# Designing a minibinder for a halobacterial PPC domain-containing protein

The target is a PPC domain-containing protein from Halobacteria.

Target sequence: MRTFEGDTGEVVLQLEPGDKALESIEAAIDEHGIDTGYVASGIGSLTQLHIHYVSGYDSFPDFPDEDEEIDEYVKEEAAWEVGSLQGAIADGEPHLHITAFDAEREKMLAGHLEPDSIVHALMEIVIQPIEGVELTRRPEQMDIPMLQER

Starting binder: GELERKKELIEEAKEYFRQAKAALKEIKARAPENPFLLKGIMALYYIVRNANYLEKHPGLKLRHYEILAQVAKNVAEESRKELRKVKKEQGQ

The predicted pose of the binder on its target:
Amino acid sequence: MRTFEGDTGEVVLQLEPGDKALESIEAAIDEHGIDTGYVASGIGSLTQLHIHYVSGYDSFPDFPDEDEEIDEYVKEEAAWEVGSLQGAIADGEPHLHITAFDAEREKMLAGHLEPDSIVHALMEIVIQPIEGVELTRRPEQMDIPMLQER
Amino acid sequence: GELERKKELIEEAKEYFRQAKAALKEIKARAPENPFLLKGIMALYYIVRNANYLEKHPGLKLRHYEILAQVAKNVAEESRKELRKVKKEQGQ
């Protein structure tokens, strides 16, 4: 992986074959001390896509079971074309969604980016720090953890 | 170690889930129009989803597990508090 830093703090990542997309973004965030920011864009290709997405709330609006599987996890090898990659960074932690297309199967998938998504030819990713605010996703009461100022 | 503490926090969260769910079910039986119910049910979905997520990602920082357990504890306490209010209104 190569990184390039702009005068206003932007970080451009050039990922190489075999690099892991999420882990490379996390490494760049840590190396550049980014607490709060966002991934503005990401494009490229993967040999392996690993995501999760909401598959349904089987019990909703009734009470869930303790062991209810609400998310589906997919880890698939293919020639994936990445159409978008974006999300917010809070407490130095990225929450990213990716869309990818497998032309052979004419299959589009979208979801929460998981570890072990593996770069095929390349990826080009832009990370933008945000100054003047520090964001977190910590809950205070019975509310669902949501973005808030620290 | 830390891995054992992570498992303990998930189990603690599940126990609070059970306490919250029991209280919310009793609220629903007594006062089905109580606006607390929707908020409580959504919080139960949060706990289940995040417990499953953390079980699949044991490498995440301990603070995530602490947050889950704290949210679950808060949900259980608020649900039991609301149940006591409902019972008082019904002369229990």
């Amino acid at each position: 992986m190569r990184t390039f830093e702009g005068d206003t703090g932007e970080v451009v990542l050039q990922l190489e074959p075999g690099d892991k997309a999420l882990e490379s973004i996390e490494a760049a965030i840590d190396e550049h001390g980014i607490d709060t920011g966002y991934v503005a864009s990401g494009i490229g290709s993967l040999t392996q896509l690993h995501i999760h997405y909401v598959s349904g709330y089987d019990s909703f609006p009734d009470f869930p079971d303790e062991d209810e599987e609400i998310d589906e996890y997919v880890k698939e090898e293919a020639a994936w074309e990445v159409g978008s990659l974006q999300g917010a960074i809070a407490d130095g932690e990225p929450h990213l969604h990716i869309t990818a297309f497998d032309a052979e199967r004419e299959k589009m998938l979208a979801g929460h980016l998981e570890p072990d998504s593996i770069v095929h030819a390349l990826m080009e990713i832009v990370i933008q720090p945000i100054e003047g605010v520090e964001l977190t996703r910590r809950p205070e009461q019975m509310d669902i953890p949501m973005l808030q100022e620290r | 170690g830390e891995l054992e503490r992570k498992k303990e926090l998930i189990e603690e969260a599940k126990e609070y889930f059970r306490q919250a769910k029991a209280a919310l079910k009793e609220i629903k039986a007594r006062a089905p129009e109580n606006p607390f119910l929707l908020k409580g049910i959504m919080a139960l979905y949060y706990i289940v989803r995040n417990a499953n997520y953390l079980e699949k990602h044991p490498g995440l920082k301990l603070r995530h597990y602490e947050i889950l357990a704290q949210v679950a504890k808060n949900v259980a306490e608020e649900s039991r508090k609301e149940l006591r209010k409902v019972k008082k209104e019904q002369g229990q």

All structures and changes in binding below are computed predictions, and none has been confirmed by measurement.

## Helices 1 and 2 and their neighbors

The first mutant is A43→I, in binder helix 2, where alanine only grazes target M142. With this substitution, the binder likely ranks above the starting design, and it becomes the running best. Isoleucine packs against M142, probably filling space that a methyl group cannot reach.

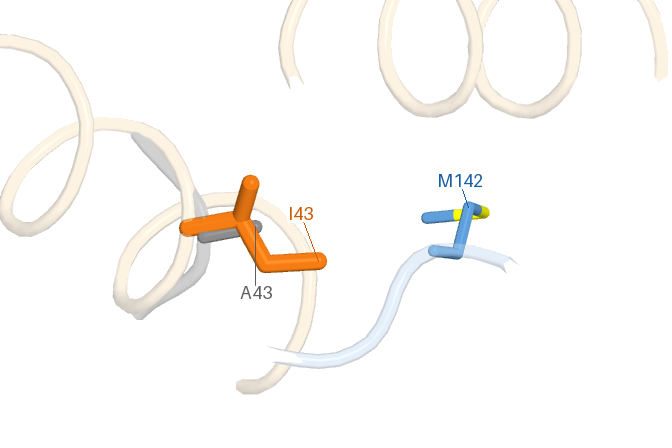
A43→I beside target M142, with the old side chain in gray, the new one in orange and target residues in blue. Here and below, any dashes link polar atoms that lie close in one sampled model; a bond that most other predictions lack is treated as absent in the text.

Next come K14→P, F17→L, K28→F and Y45→F. In helix 1, K14 touches target E66, F17 lies along P64 to E66, and K28 meets D62 and F63. Y45, in helix 2, packs into the same target loop and hydrogen bonds to its backbone at F60 and D62. The predicted verdict is a large loss. All four positions give up contacts, and F45 has no hydroxyl for those hydrogen bonds. Proline may also disrupt helix 1, so no single cause can be assigned.

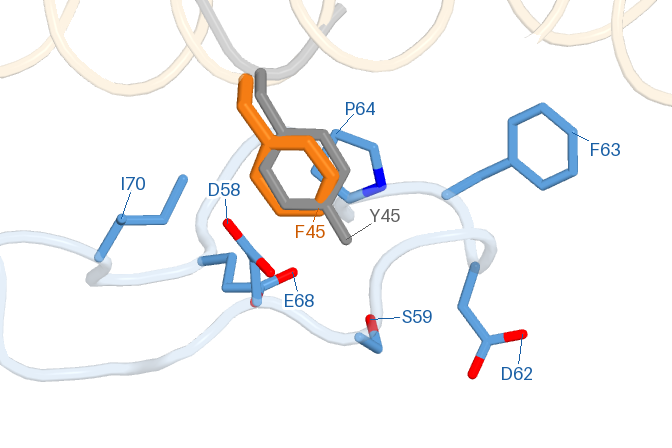
Y45→F among target S59, D62, F63, P64 and I70.

Now take F36→L, Y53→R, Y65→F and E66→F. Binder F36 rests on target M142 and Y53 on H52, while binder positions 65 and 66 have no lasting target contact. The set is computed to be favorable and becomes the running best. L36 stays on M142, and both new phenylalanines remain out of contact. R53 packs on target Y73, hydrogen bonds to H112 and forms a salt bridge with E114. That is a plausible source of the gain, though this mutant does not isolate it.

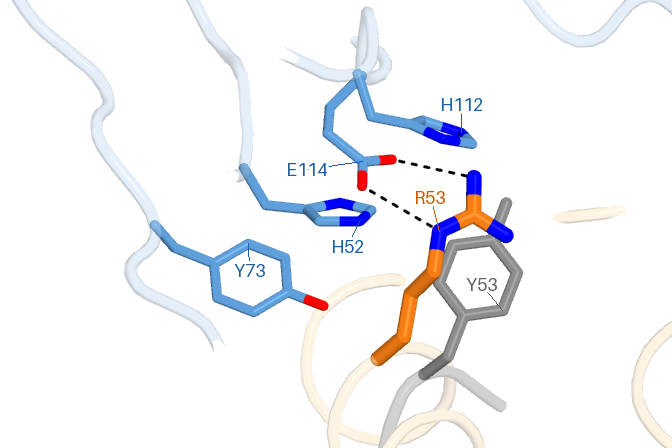
Y53→R with target H52, Y73, H112 and E114.

Another mutant combines K25→N, K39→M, Y45→R and N52→Y. Binder K25 touches target F63, K39 pairs with D143, Y45 grips the loop backbone, and N52 just brushes Y73. The result likely ranks below the running best. N25 keeps its contact and Y52 packs on Y73, but M39 trades a salt bridge for packing on M142. R45 reaches target G56 and E68 instead of the backbone at S59, F60 and D62. The lost polar contacts may outweigh the new ones.

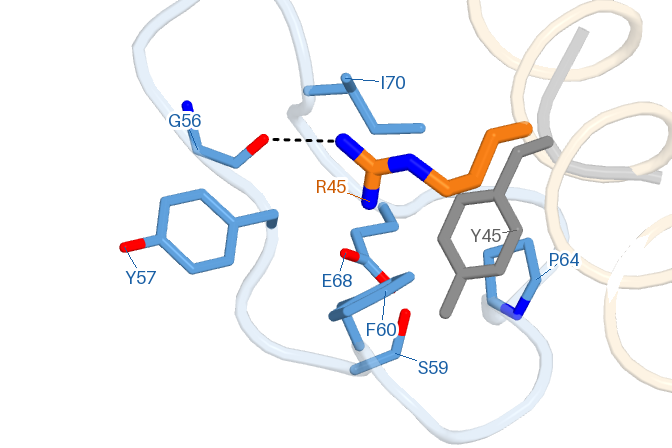
Y45→R near target G56, Y57, F60, P64, E68 and I70.

R53→D alone reverses the charge of the binder residue that engages target Y73, H112 and E114. The prediction is a large loss. Aspartate hydrogen bonds to Y73, but it loses H112 and puts a negative charge beside E114. Swapping attraction for repulsion is the likely reason.

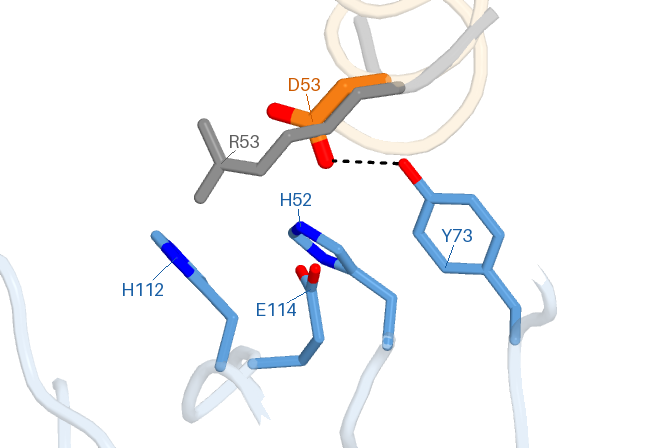
R53→D facing target Y73, H112 and E114.

## Helix 3 and the middle of helix 2

H64→R replaces a helix 3 histidine that packs against and hydrogen bonds to target E93. It has essentially no predicted effect, so the running best stays. Arginine still touches E93, but makes neither the hydrogen bond nor a salt bridge. Placing opposite charges near each other does not guarantee that they pair.

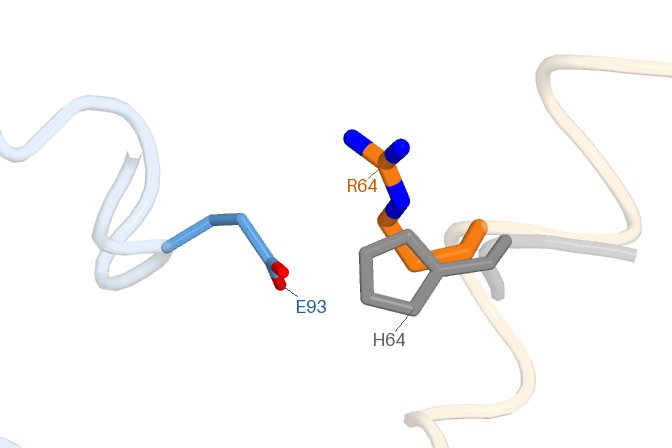
H64→R next to target E93.

Y45→L, R53→Q, F66→I and V75→T go in together. Binder Y45 holds the target loop, R53 pairs with E114, F66 makes no stable contact, and V75 sits on M142. This mutant is expected to rank below the running best. Leucine cannot make the tyrosine's hydrogen bonds, and glutamine keeps a hydrogen bond to E114 but loses the salt bridge and H112. Either could explain the drop, whereas contacts at 66 and 75 are unchanged.

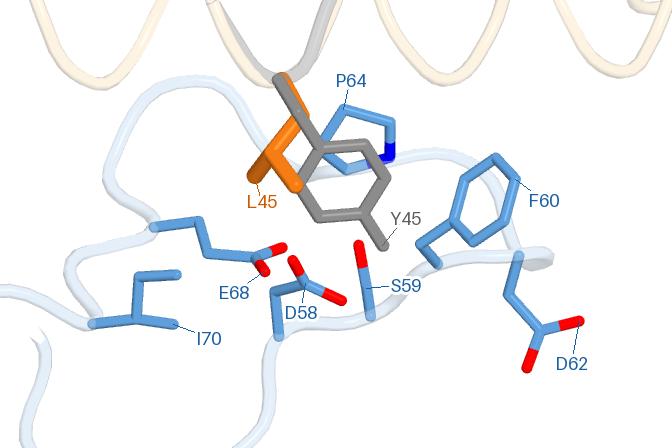
Y45→L against target D58, F60, D62, P64 and E68.

R63→K alters a helix 3 arginine lying against target E93. The computed verdict is neutral, and it is not carried forward. Lysine forms a salt bridge with E93 and a hydrogen bond to the D91 backbone. Perhaps either flexible, positive side chain serves this acidic patch equally well.

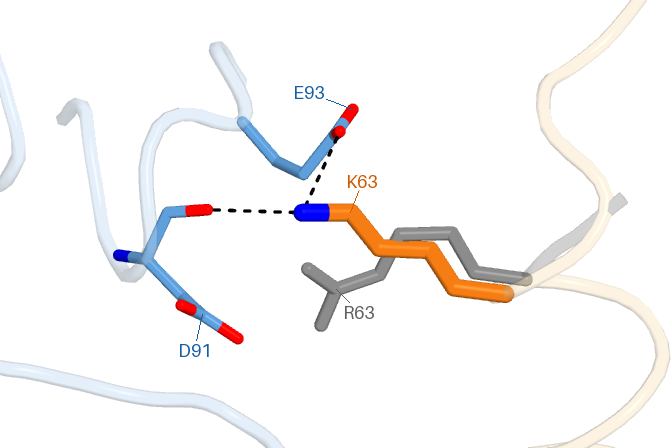
R63→K with target D91 and E93.

N74→Y enlarges a helix 3 residue that hardly reaches target Q141 and M142. It is predicted to make no real difference and is left behind. The ring packs along E140 to M142 and hydrogen bonds to the E140 backbone, while binder Y46 loses target I144. That trade might explain why the extra contacts bring no gain.

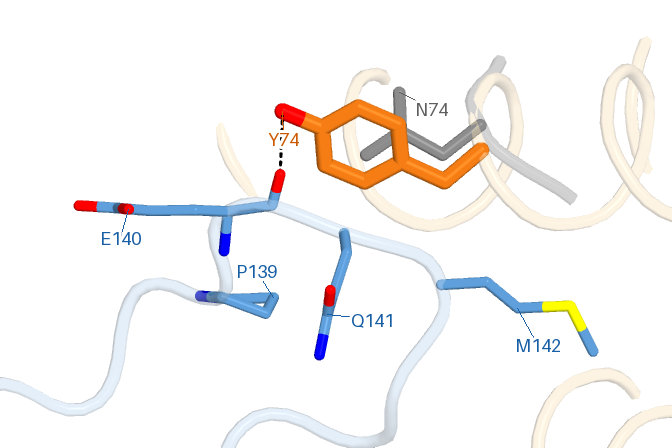
Y45's fellow interface position 74, shown as N74→Y beside target P139 to M142.

Y45→H changes only the binder tyrosine that bonds to the backbone of target S59, F60 and D62. With histidine, the binder likely ranks alongside the running best, which keeps its tyrosine. H45 retains the bonds to F60 and D62 and much of the packing. Phenylalanine, arginine and leucine all lose those bonds, which suggests that a polar ring suits this site, although each came with other substitutions.

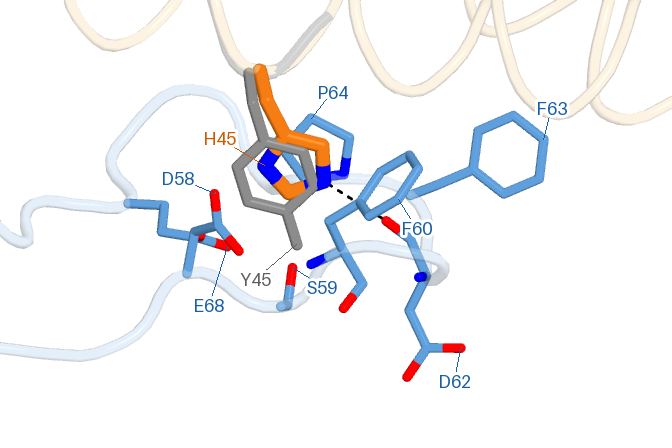
Y45→H within the target loop, including S59, F60, D62 and P64.

## The binder's connecting loop and the helices on either side

H57→L falls in the loop after helix 2, where histidine touches target H50, Y73, E114 and P115. The prediction is a gain, and this becomes the running best. Leucine touches only E114, while binder L60 now packs on P115. The loop may settle more comfortably, but the contacts do not really explain the improvement.

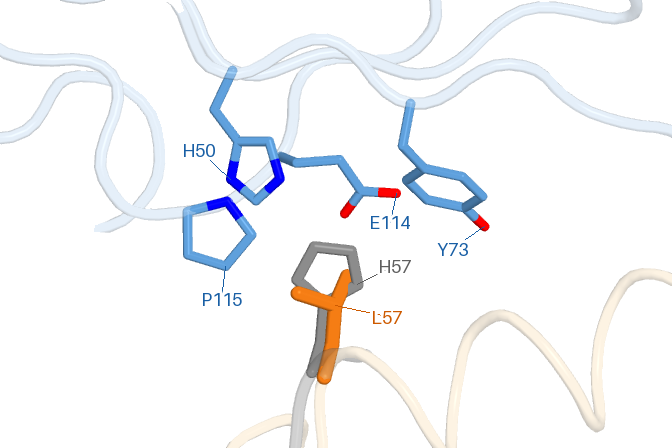
H57→L near target H50, Y73, E114 and P115.

I67→D puts a charge in helix 3 where isoleucine packs on target P145. The modelled effect is negligible, so isoleucine stays. Aspartate forms a salt bridge with target R138, which may simply offset the lost packing.

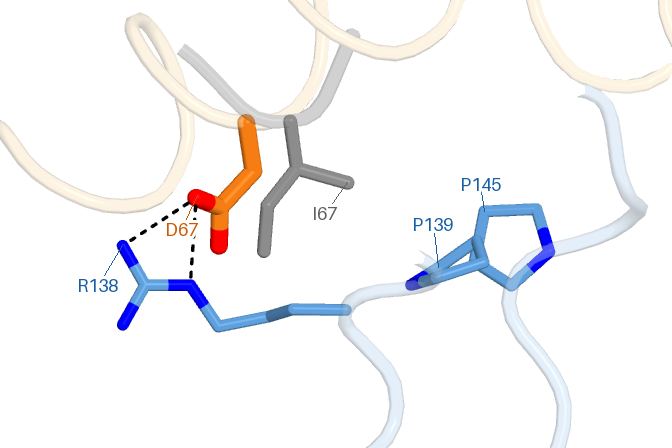
I67→D with target R138, P139 and P145.

The next mutant carries L44→W, Y45→L, Y46→N and Q70→F. Binder L44 packs on target F63 and P64, Y45 holds that loop's backbone, Y46 lies on I144 and P145, and Q70 skims P139. It likely ranks far below the running best. No reliable bound arrangement emerges, so the new contacts cannot be read. Changing three consecutive interface residues may disturb both target loops at once.

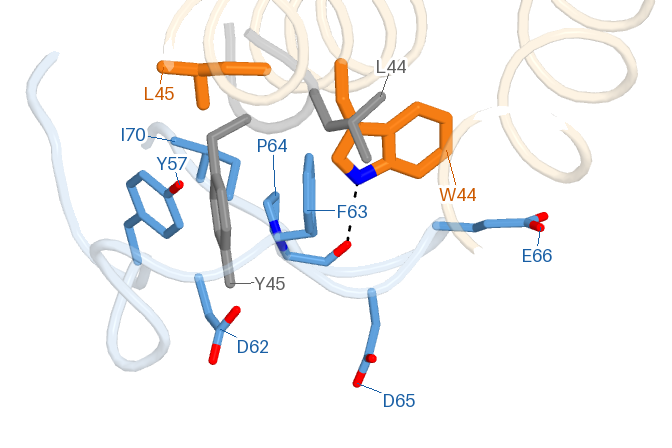
Y45→L and L44→W by target D62, F63, P64 and I70.

F17→Y, K21→D, L44→Y and L60→K form another set. Binder F17 touches target P64 and E66, and L44 touches F63 and P64. K21 packs on F63, bonds to the P64 backbone and pairs with D65, while L60 rests on P115. The computed verdict is a large loss. Y17 adds a backbone hydrogen bond, Y44 keeps its partners, and K60 pairs with target E26 and E93. D21, however, loses nearly all of the lysine's contacts and brings a negative charge to an acidic loop. It is a likely culprit, though not tested alone.

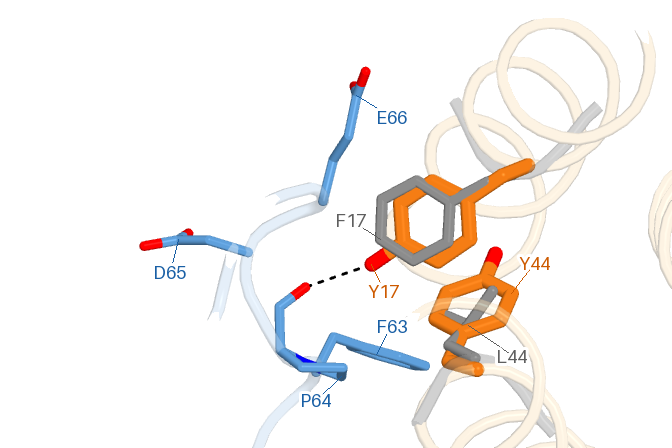
F17→Y and L44→Y along target F63, P64, D65 and E66.

I67→K tries a positive charge in place of the binder isoleucine on target P145. No appreciable effect is predicted, and it is not kept. Lysine still packs on P145 and adds a hydrogen bond to the R137 backbone. With either charge tolerated, this position looks permissive.

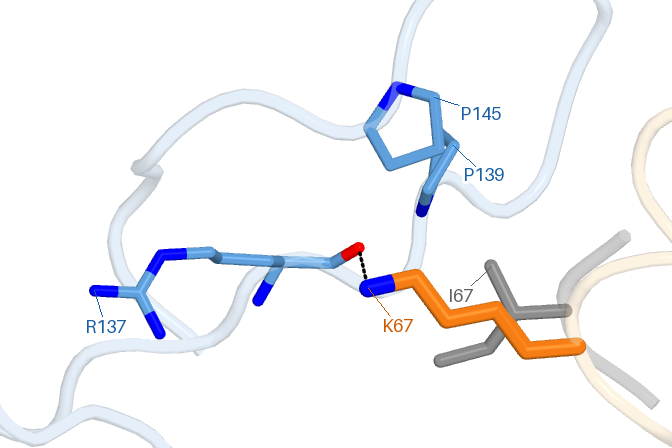
I67→K beside target R137, P139 and P145.

## What this target wants from a binder

The overall best design carries F36→L, A43→I, Y53→R, H57→L, Y65→F and E66→F. It is predicted to bind far better than the start, with a confidently modelled interface.

Final binder: GELERKKELIEEAKEYFRQAKAALKEIKARAPENPLLLKGIMILYYIVRNANRLEKLPGLKLRHFFILAQVAKNVAEESRKELRKVKKEQGQ

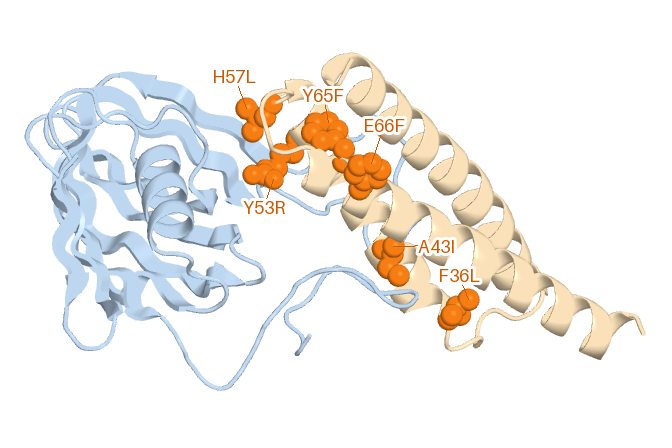
The final complex, with the target in pale blue, the binder in pale orange and side chains that differ from the start as orange spheres.

At the target's acidic loop from S59 to E68, the predictions favor a hydrogen-bonding ring at binder position 45, either tyrosine or histidine. The best design surrounds it with hydrophobic F17, I41, L44 and V48, and keeps K21 opposite target D65.

Around target M142 to P145, they favor hydrophobic packing, most clearly isoleucine over alanine at binder position 43. Binder L36, Y46 and V75 pack there too, and K39 pairs with target D143. Near target H112 and E114, the preferred residues are arginine at binder position 53 and leucine at 57. Positions 63, 64, 67 and 74 in helix 3 accept the alternatives tried without a predicted gain.

The predictions argue most directly against a negative charge at 53. Less certainly, they disfavor one at 21, proline in helix 1, loss of the backbone hydrogen bonds from 45, and replacing 44 to 46 together. An extra contact alone is no assurance of better predicted binding.